# A nanobody against ribosomal protein bS6

A lone tryptophan sits among the strands of this target, the small ribosomal subunit protein bS6 from an unclassified Zixibacteria bacterium. All structures here are computed, and every gain, loss or tie in binding is likewise an estimate rather than a measurement.

Target: MEQKEVIGGEKLRIYETIFVLDPSLDEHAIQKEIEKVEQLIINHQGRIIKNEKWGMKKFAYPIKKKLQGYYTLVYFEGAGNIPTELERSYELNESCLRYLTVVSEEKGKQPEGEENKEVVKTNASPSE

Starting nanobody: EVQLVESGGGLVQAGGSLRLSCVASGITDGLLAMAWYRQPPGNERDWVATIARISTSYADSVKGRFTVSRDNAKNTLYLQMNSLEPEDTATYYCWDWVANIWGQGTLVTVSS

Folding the sequences together gives this model.
Amino acid sequence: MEQKEVIGGEKLRIYETIFVLDPSLDEHAIQKEIEKVEQLIINHQGRIIKNEKWGMKKFAYPIKKKLQGYYTLVYFEGAGNIPTELERSYELNESCLRYLTVVSEEKGKQPEGEENKEVVKTNASPSE
Amino acid sequence: EVQLVESGGGLVQAGGSLRLSCVASGITDGLLAMAWYRQPPGNERDWVATIARISTSYADSVKGRFTVSRDNAKNTLYLQMNSLEPEDTATYYCWDWVANIWGQGTLVTVSS
């Protein structure tokens, strides 16, 4: 079925969200945090494509006084408000050390009328 | 220790093209998320493009003209810059999100 613009529907995009969890969490706690992220996406009418557990990785420099963290990647499809909701959730989550959400864009130009989203805006410069 | 070294900058005429490279050493887990930023003379560092595991994103000012890519076998990030304009003049930096480190930058000057 070719994708046709739906009257009144939101434009769906593919996103990749990466979050880094406190190294003191055990496997059960890590799984709960992953489910929390996925449930937020689903609650906002998103669709989970897959997740990837990258595991514990050492930082080159401490982040929030930790020397390592547990990296997880979730791929999803959804409307442009989901990244903002994810960012709010990550900011309030004491177990989340860092996060990054990236929108998938087609190569070349895709003049969608207007860009209505902030693509990846990482945390501030290394001074953090 | 992760280190990033950019290259490929130089002087180019408006309408021309350049390809920047960023070679990463000390990468232990492959490239997960990297970005290009630029700092025009006398201005703050502006985001240009990001490449994550499978996704790429671009600043509006460069969409359709710039393409970010990588070669994981060489641990190298690229920025292909086409249809260059004088306002693209800047020092271009690569940034590794995982390691939170910057390269030293490579200067691009686009003349009229």

Numbering runs sequentially along each chain, without an antibody scheme. Mutations are always in the binder, and each variant is compared with the reference, the best design so far.

## CDR3 and the target's hydrophobic patch

What does L32T/W97V do? Binder Leu32 rests on target Trp54, while binder Trp97 lies against target Ile18, Val20, Tyr71 and Arg98 through Leu100.

Result: Predicted affinity is far lower, and no reliable pose emerges. Two smaller side chains probably leave too little hydrophobic contact.

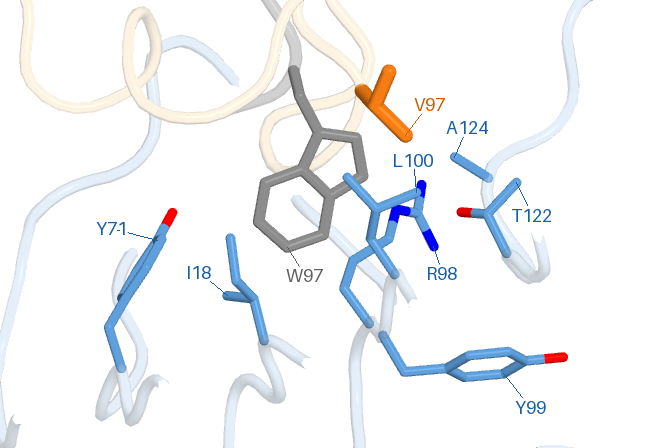
W97V near target Ile18, Tyr71 and Leu100, with the old side chain gray, the new one orange and target residues blue. Each close-up shows one of several predicted models, with close polar atoms joined by dashes; the text follows the consensus of the predictions, so the two can differ.

How about Y58T/W97Y? Besides replacing Trp97, it changes binder Tyr58, whose backbone hydrogen-bonds to target Glu105.

Result: The modelled interaction is about unchanged, so the reference stays. Thr58 only grazes Glu105. Tyr97 covers part of the old patch and hydrogen-bonds to the backbone of target Tyr99 and Leu100, suggesting another aromatic can serve.

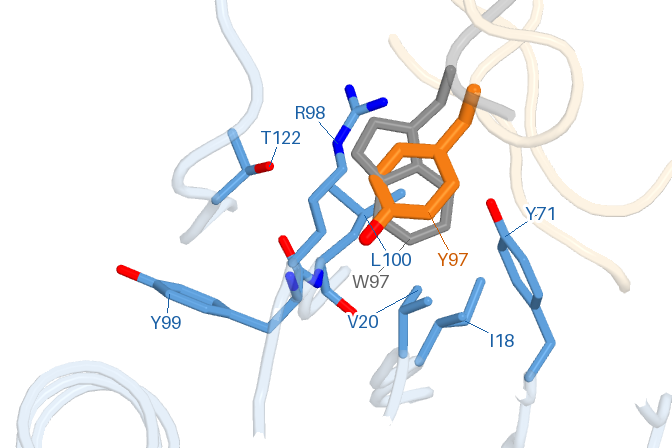
W97Y beside target Tyr71, Tyr99 and Leu100.

What follows from L32E/W97M, again replacing the binder's contacts with target Trp54 and the hydrophobic patch?

Result: The modelled interaction gets weaker. Glu32 still meets Trp54, but the pose shifts and Met97 misses target Val20 and Tyr71. Either the lost ring or a charge against Trp54 could be responsible.

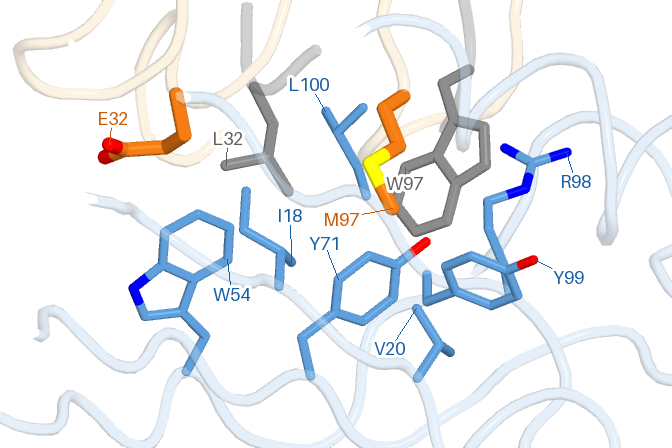
L32E/W97M among target Trp54, Ile18 and Tyr71.

## CDR2 and its neighbours on the target's strands

What happens with S57Q? Binder Ser57 only brushes target Val102, Val103, Glu105 and Val119.

Result: This variant is expected to be a stronger binder and becomes the reference. Gln57 settles against Val103, probably thanks to its longer reach.

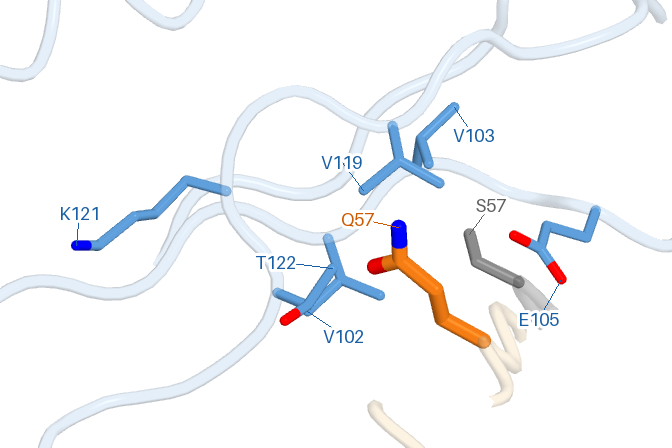
S57Q near target Val102, Val103 and Glu105.

What about R53N/I54P? Both binder residues hydrogen-bond through their backbones to target Glu16. Arg53 also contacts target Trp54, Leu73 and Tyr75, and Ile54 contacts target Tyr75, Gln110 and Pro111.

Result: The modelled interaction gets much weaker, with no dependable pose. Proline lacks a backbone NH to offer Glu16, a plausible cause, though Asn53 may contribute.

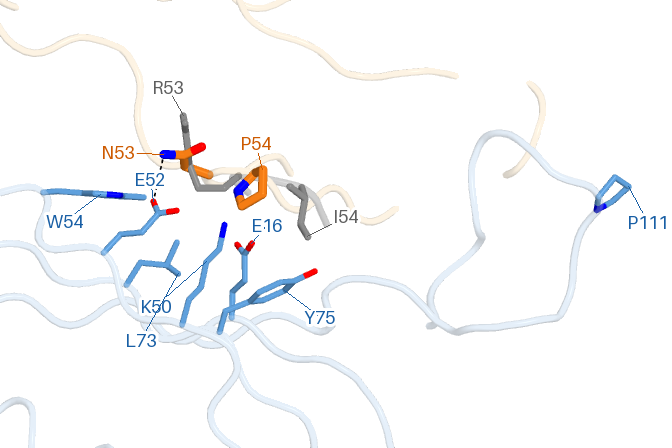
R53N/I54P near target Glu16, Trp54 and Tyr75.

How does R53K/I54T fare at the same positions facing target Glu16?

Result: Predicted affinity holds roughly level, and the reference stays. Both backbone bonds survive, Thr54 adds a hydrogen bond to Glu16, and Lys53 forms a salt bridge with target Glu52. Contacts lost to target Ile18 and Val102 as the pose shifts may offset these gains.

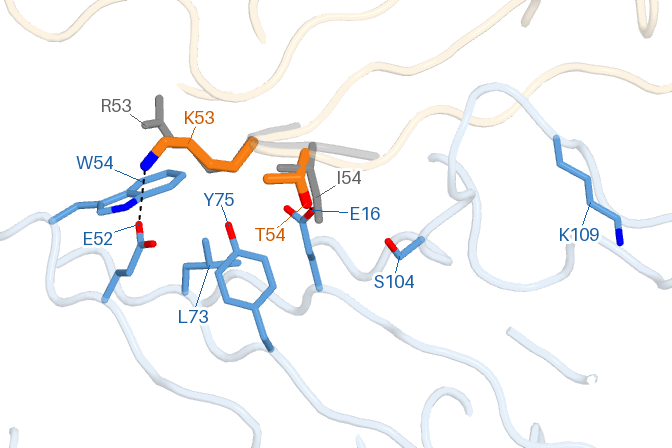
R53K/I54T with target Glu16, Glu52 and Trp54.

And A33L/I54T? Binder Ala33 scarcely reaches target Ile18 and Leu100, while binder Ile54 leans on target Tyr75.

Result: Predicted affinity is lower. Leu33 meets both hydrophobic residues, but the pose moves, Thr54 misses Tyr75, and binder Ala52 leaves target Val102. Since Thr54 was tolerated alongside Lys53, leucine's bulk is the likelier cause.

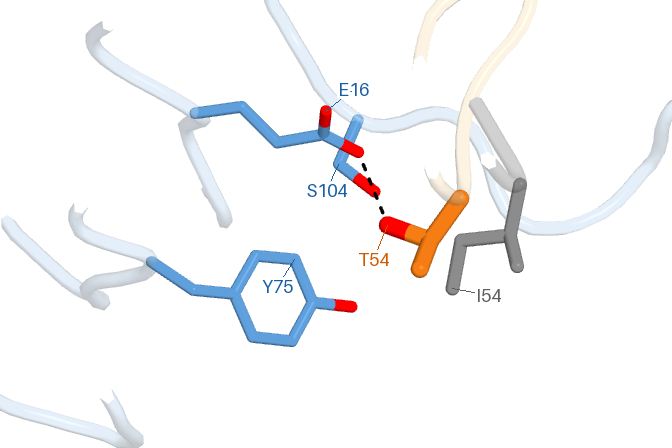
I54T near target Glu16 and Tyr75, with the old binder overlaid on the new pose.

What comes of T50Y, where binder Thr50 makes only glancing contact with target Val102?

Result: A weaker binder is expected. Tyr50 contacts target Val102 and Val119, but binder Ala52 and Ser55 lose Val102. The ring seems to displace its neighbours.

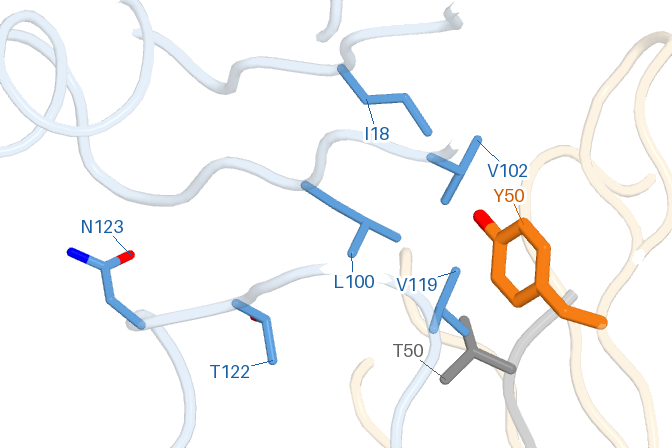
T50Y beside target Val102 and Val119.

## Around target Lys57 and Tyr71

What does D29E change, given binder Asp29's salt bridge with target Lys57?

Result: Predicted affinity barely moves, and Asp29 stays. Glu29 only skims target Trp54 and Lys57 in a shifted pose, so the bridge appears dispensable in this setting.

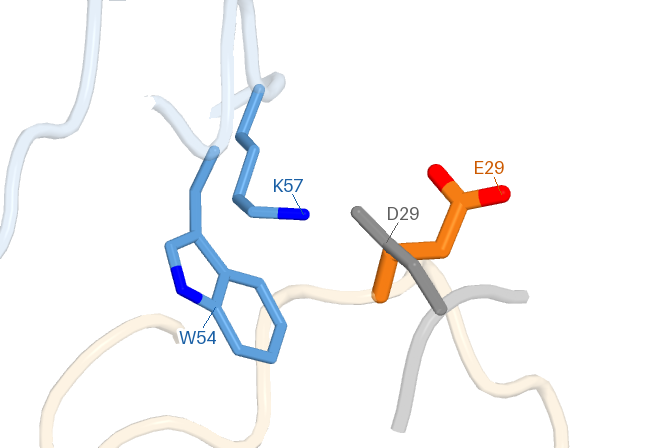
D29E near target Trp54 and Lys57.

How does I54L/V98F compare? Binder Ile54 touches target Tyr75, Gln110 and Pro111, and binder Val98 sits against target Lys57 and Tyr71.

Result: The modelled interaction gets far weaker. Leu54 keeps Tyr75 and Phe98 keeps Tyr71, but their other packing partners are lost as the pose shifts. Poor shape fit is plausible at either position.

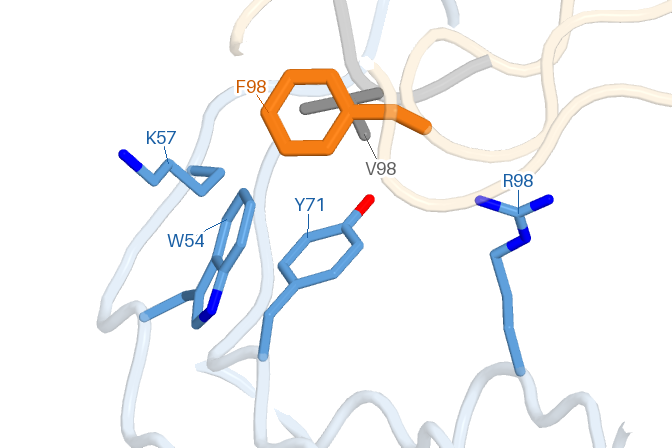
V98F near target Lys57 and Tyr71.

What of S55K/V98W? Binder Ser55 hydrogen-bonds to target Glu16 and nestles against target Val102 and Ser104, while Val98 faces target Tyr71.

Result: Predicted affinity is much lower, and the model finds no convincing pose. Either larger side chain may be too big for its place.

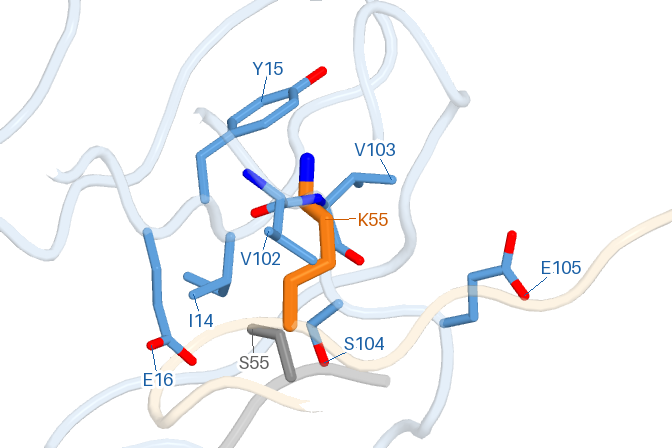
S55K near target Glu16, Val102 and Ser104, with the variant overlaid on the earlier pose.

## CDR1 and CDR2 around target Trp54 and Glu16

What happens with D29Y/S55N, which replaces the binder's salt bridge to target Lys57 and its serine beside target Glu16?

Result: The modelled interaction gets stronger, making this the reference. Tyr29 lies on target Trp54 and Lys57. Asn55 hydrogen-bonds to target Glu16, Ser104 and the backbone of Ile14 and Val102. An amide both donates and accepts hydrogen bonds, which may suit this polar spot.

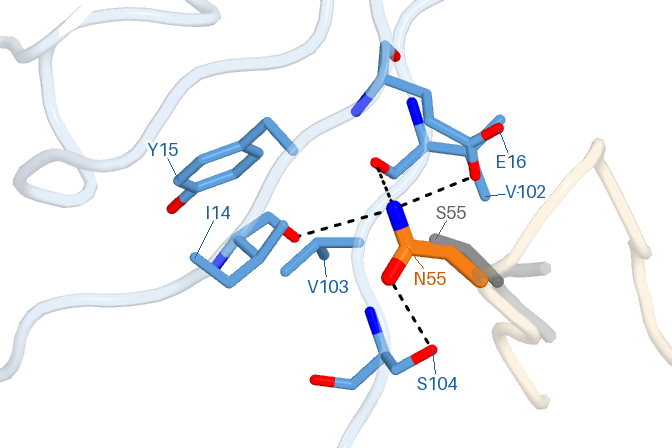
S55N among target Ile14, Glu16, Val102 and Ser104.

What does R53V do alone, where binder Arg53 lies across target Trp54, Leu73 and Tyr75?

Result: This variant is expected to be a much weaker binder. The pose shifts, yet Val53 keeps the same partners, so the contacts do not explain the drop.

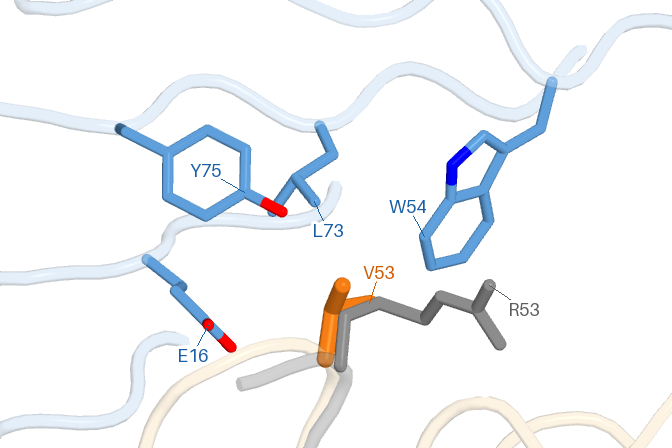
R53V near target Trp54, Leu73 and Tyr75, with the old binder overlaid on the new pose.

And N55S, undoing the binder asparagine that links target Ile14, Glu16, Val102 and Ser104?

Result: Predicted affinity is far lower. Of those hydrogen bonds, Ser55 keeps only its backbone bond to Glu16, and binder Gln57 loses one to target Val103. This single reversal supports Asn55's part in the earlier gain.

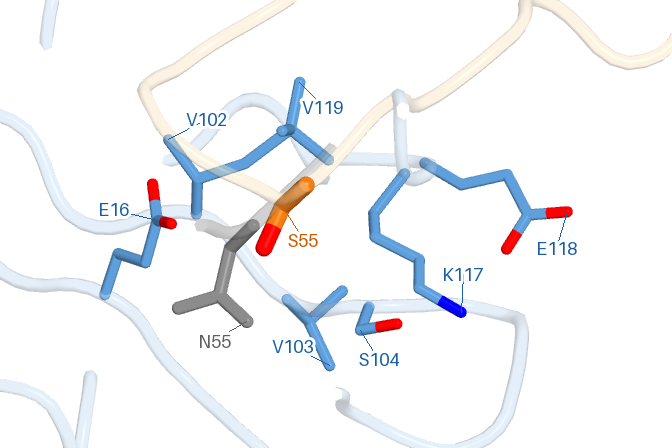
N55S near target Glu16, Val102 and Ser104.

How about R53T/I54K? Binder Arg53 covers target Trp54, Leu73 and Tyr75, while binder Ile54 presses on target Glu16 and Tyr75.

Result: The modelled interaction gets much weaker. Thr53 hydrogen-bonds to Glu16 and Tyr75 but misses Leu73, and Lys54 forms no salt bridge with Glu16. The new polar bonds may not repay the lost packing.

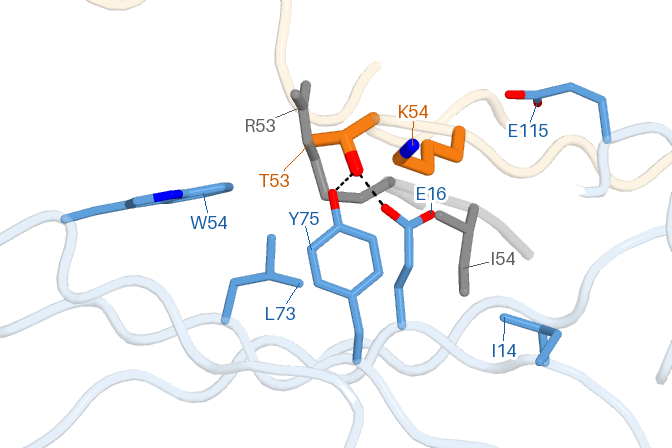
R53T/I54K near target Glu16, Leu73 and Tyr75.

What does Y29D/R53V bring? Binder Tyr29 rests on target Trp54 and Lys57, and binder Arg53 also touches that tryptophan.

Result: Predicted affinity is higher, and this becomes the reference. Asp29 restores the Lys57 salt bridge, Val53 contacts target Trp54 and Leu73, and binder Ala99 gains a backbone hydrogen bond with target Ala60. Val53 fared badly with Tyr29, so its value appears to depend on position 29, perhaps through the pose the pair allows.

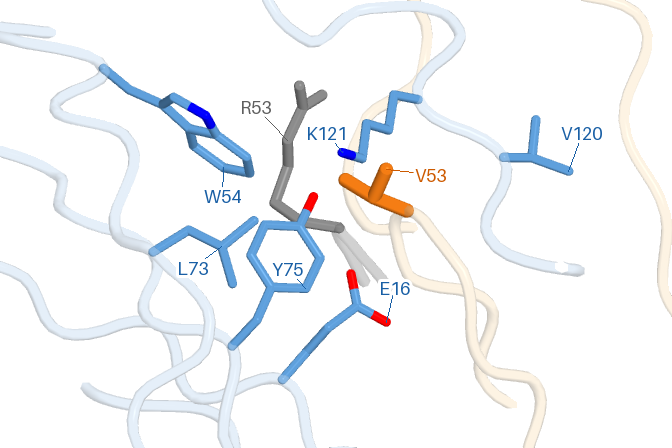
R53V beside target Glu16, Trp54 and Leu73.

What about L31F/V53I? Binder Leu31 has no consistent target contact, while Val53 sits on target Trp54 and Leu73.

Result: A far weaker binder is expected. Phe31 hardly reaches Trp54, Ile53 trades Leu73 for target Tyr75, and the bond to target Ala60 disappears. Added bulk at either position may move the binder.

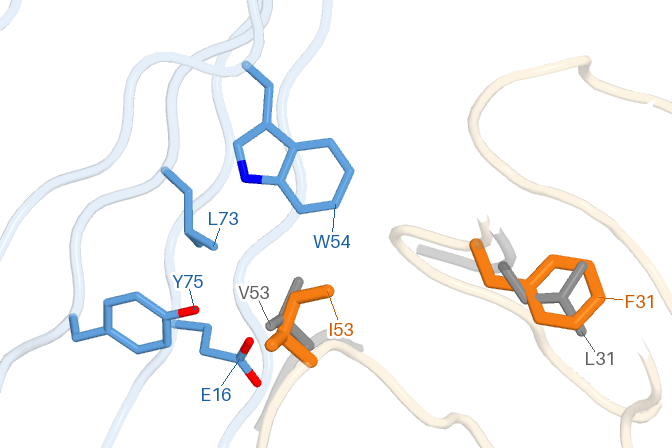
L31F/V53I near target Trp54, Leu73 and Tyr75, with the old binder overlaid on the new pose.

What does N55T do, replacing the binder amide that bonds to target Glu16, Ser104 and the nearby backbone?

Result: Predicted affinity is much lower. Thr55 hydrogen-bonds only to Glu16, and binder Lys63 loses its salt bridge with target Glu105. Like serine, threonine seems unable to span the gap the amide bridges.

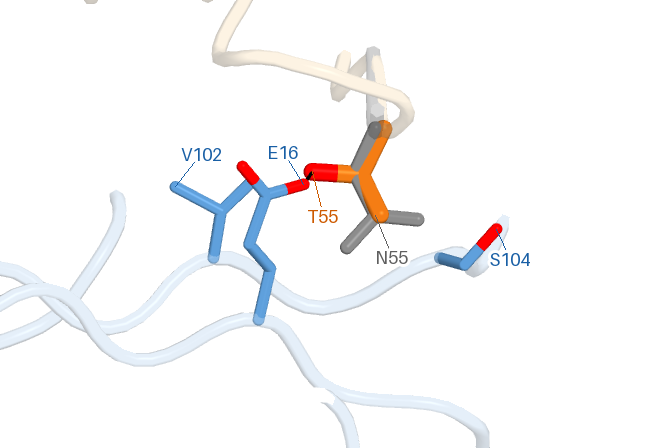
N55T near target Glu16, Val102 and Ser104, with the old binder overlaid on the new pose.

## What the target wants

The best design carries R53V/S55N/S57Q, with Asp29 restored. Its modelled interface is confident, and its predicted affinity is far higher than the starting nanobody's.

Final nanobody: EVQLVESGGGLVQAGGSLRLSCVASGITDGLLAMAWYRQPPGNERDWVATIAVINTQYADSVKGRFTVSRDNAKNTLYLQMNSLEPEDTATYYCWDWVANIWGQGTLVTVSS

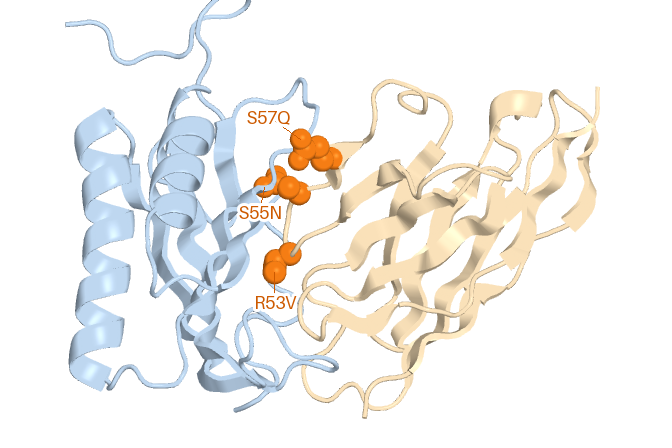
The final complex, with the target pale blue, the binder pale orange and side chains that differ from the start as orange spheres.

The predictions favor a CDR2 whose backbone at positions 53 to 55 hydrogen-bonds to target Glu16, with asparagine at 55 tying into the neighbouring strands. They favor glutamine at binder position 57, although its contact with target Val103 does not persist in the final model. Binder Val53 suits target Trp54 and Leu73 when paired with Asp29, which reaches target Lys57.

Elsewhere, the models favor an aromatic at binder position 97 on the patch around target Tyr71 and Leu100, and keeping binder Leu32, Ile54 and Val98. They disfavor tyrosine at 50, serine or threonine in place of Asn55, and Val53 combined with Tyr29. Proline at 54 and extra bulk at 31, 33 or 98 also look risky, though each was tried only alongside another mutation.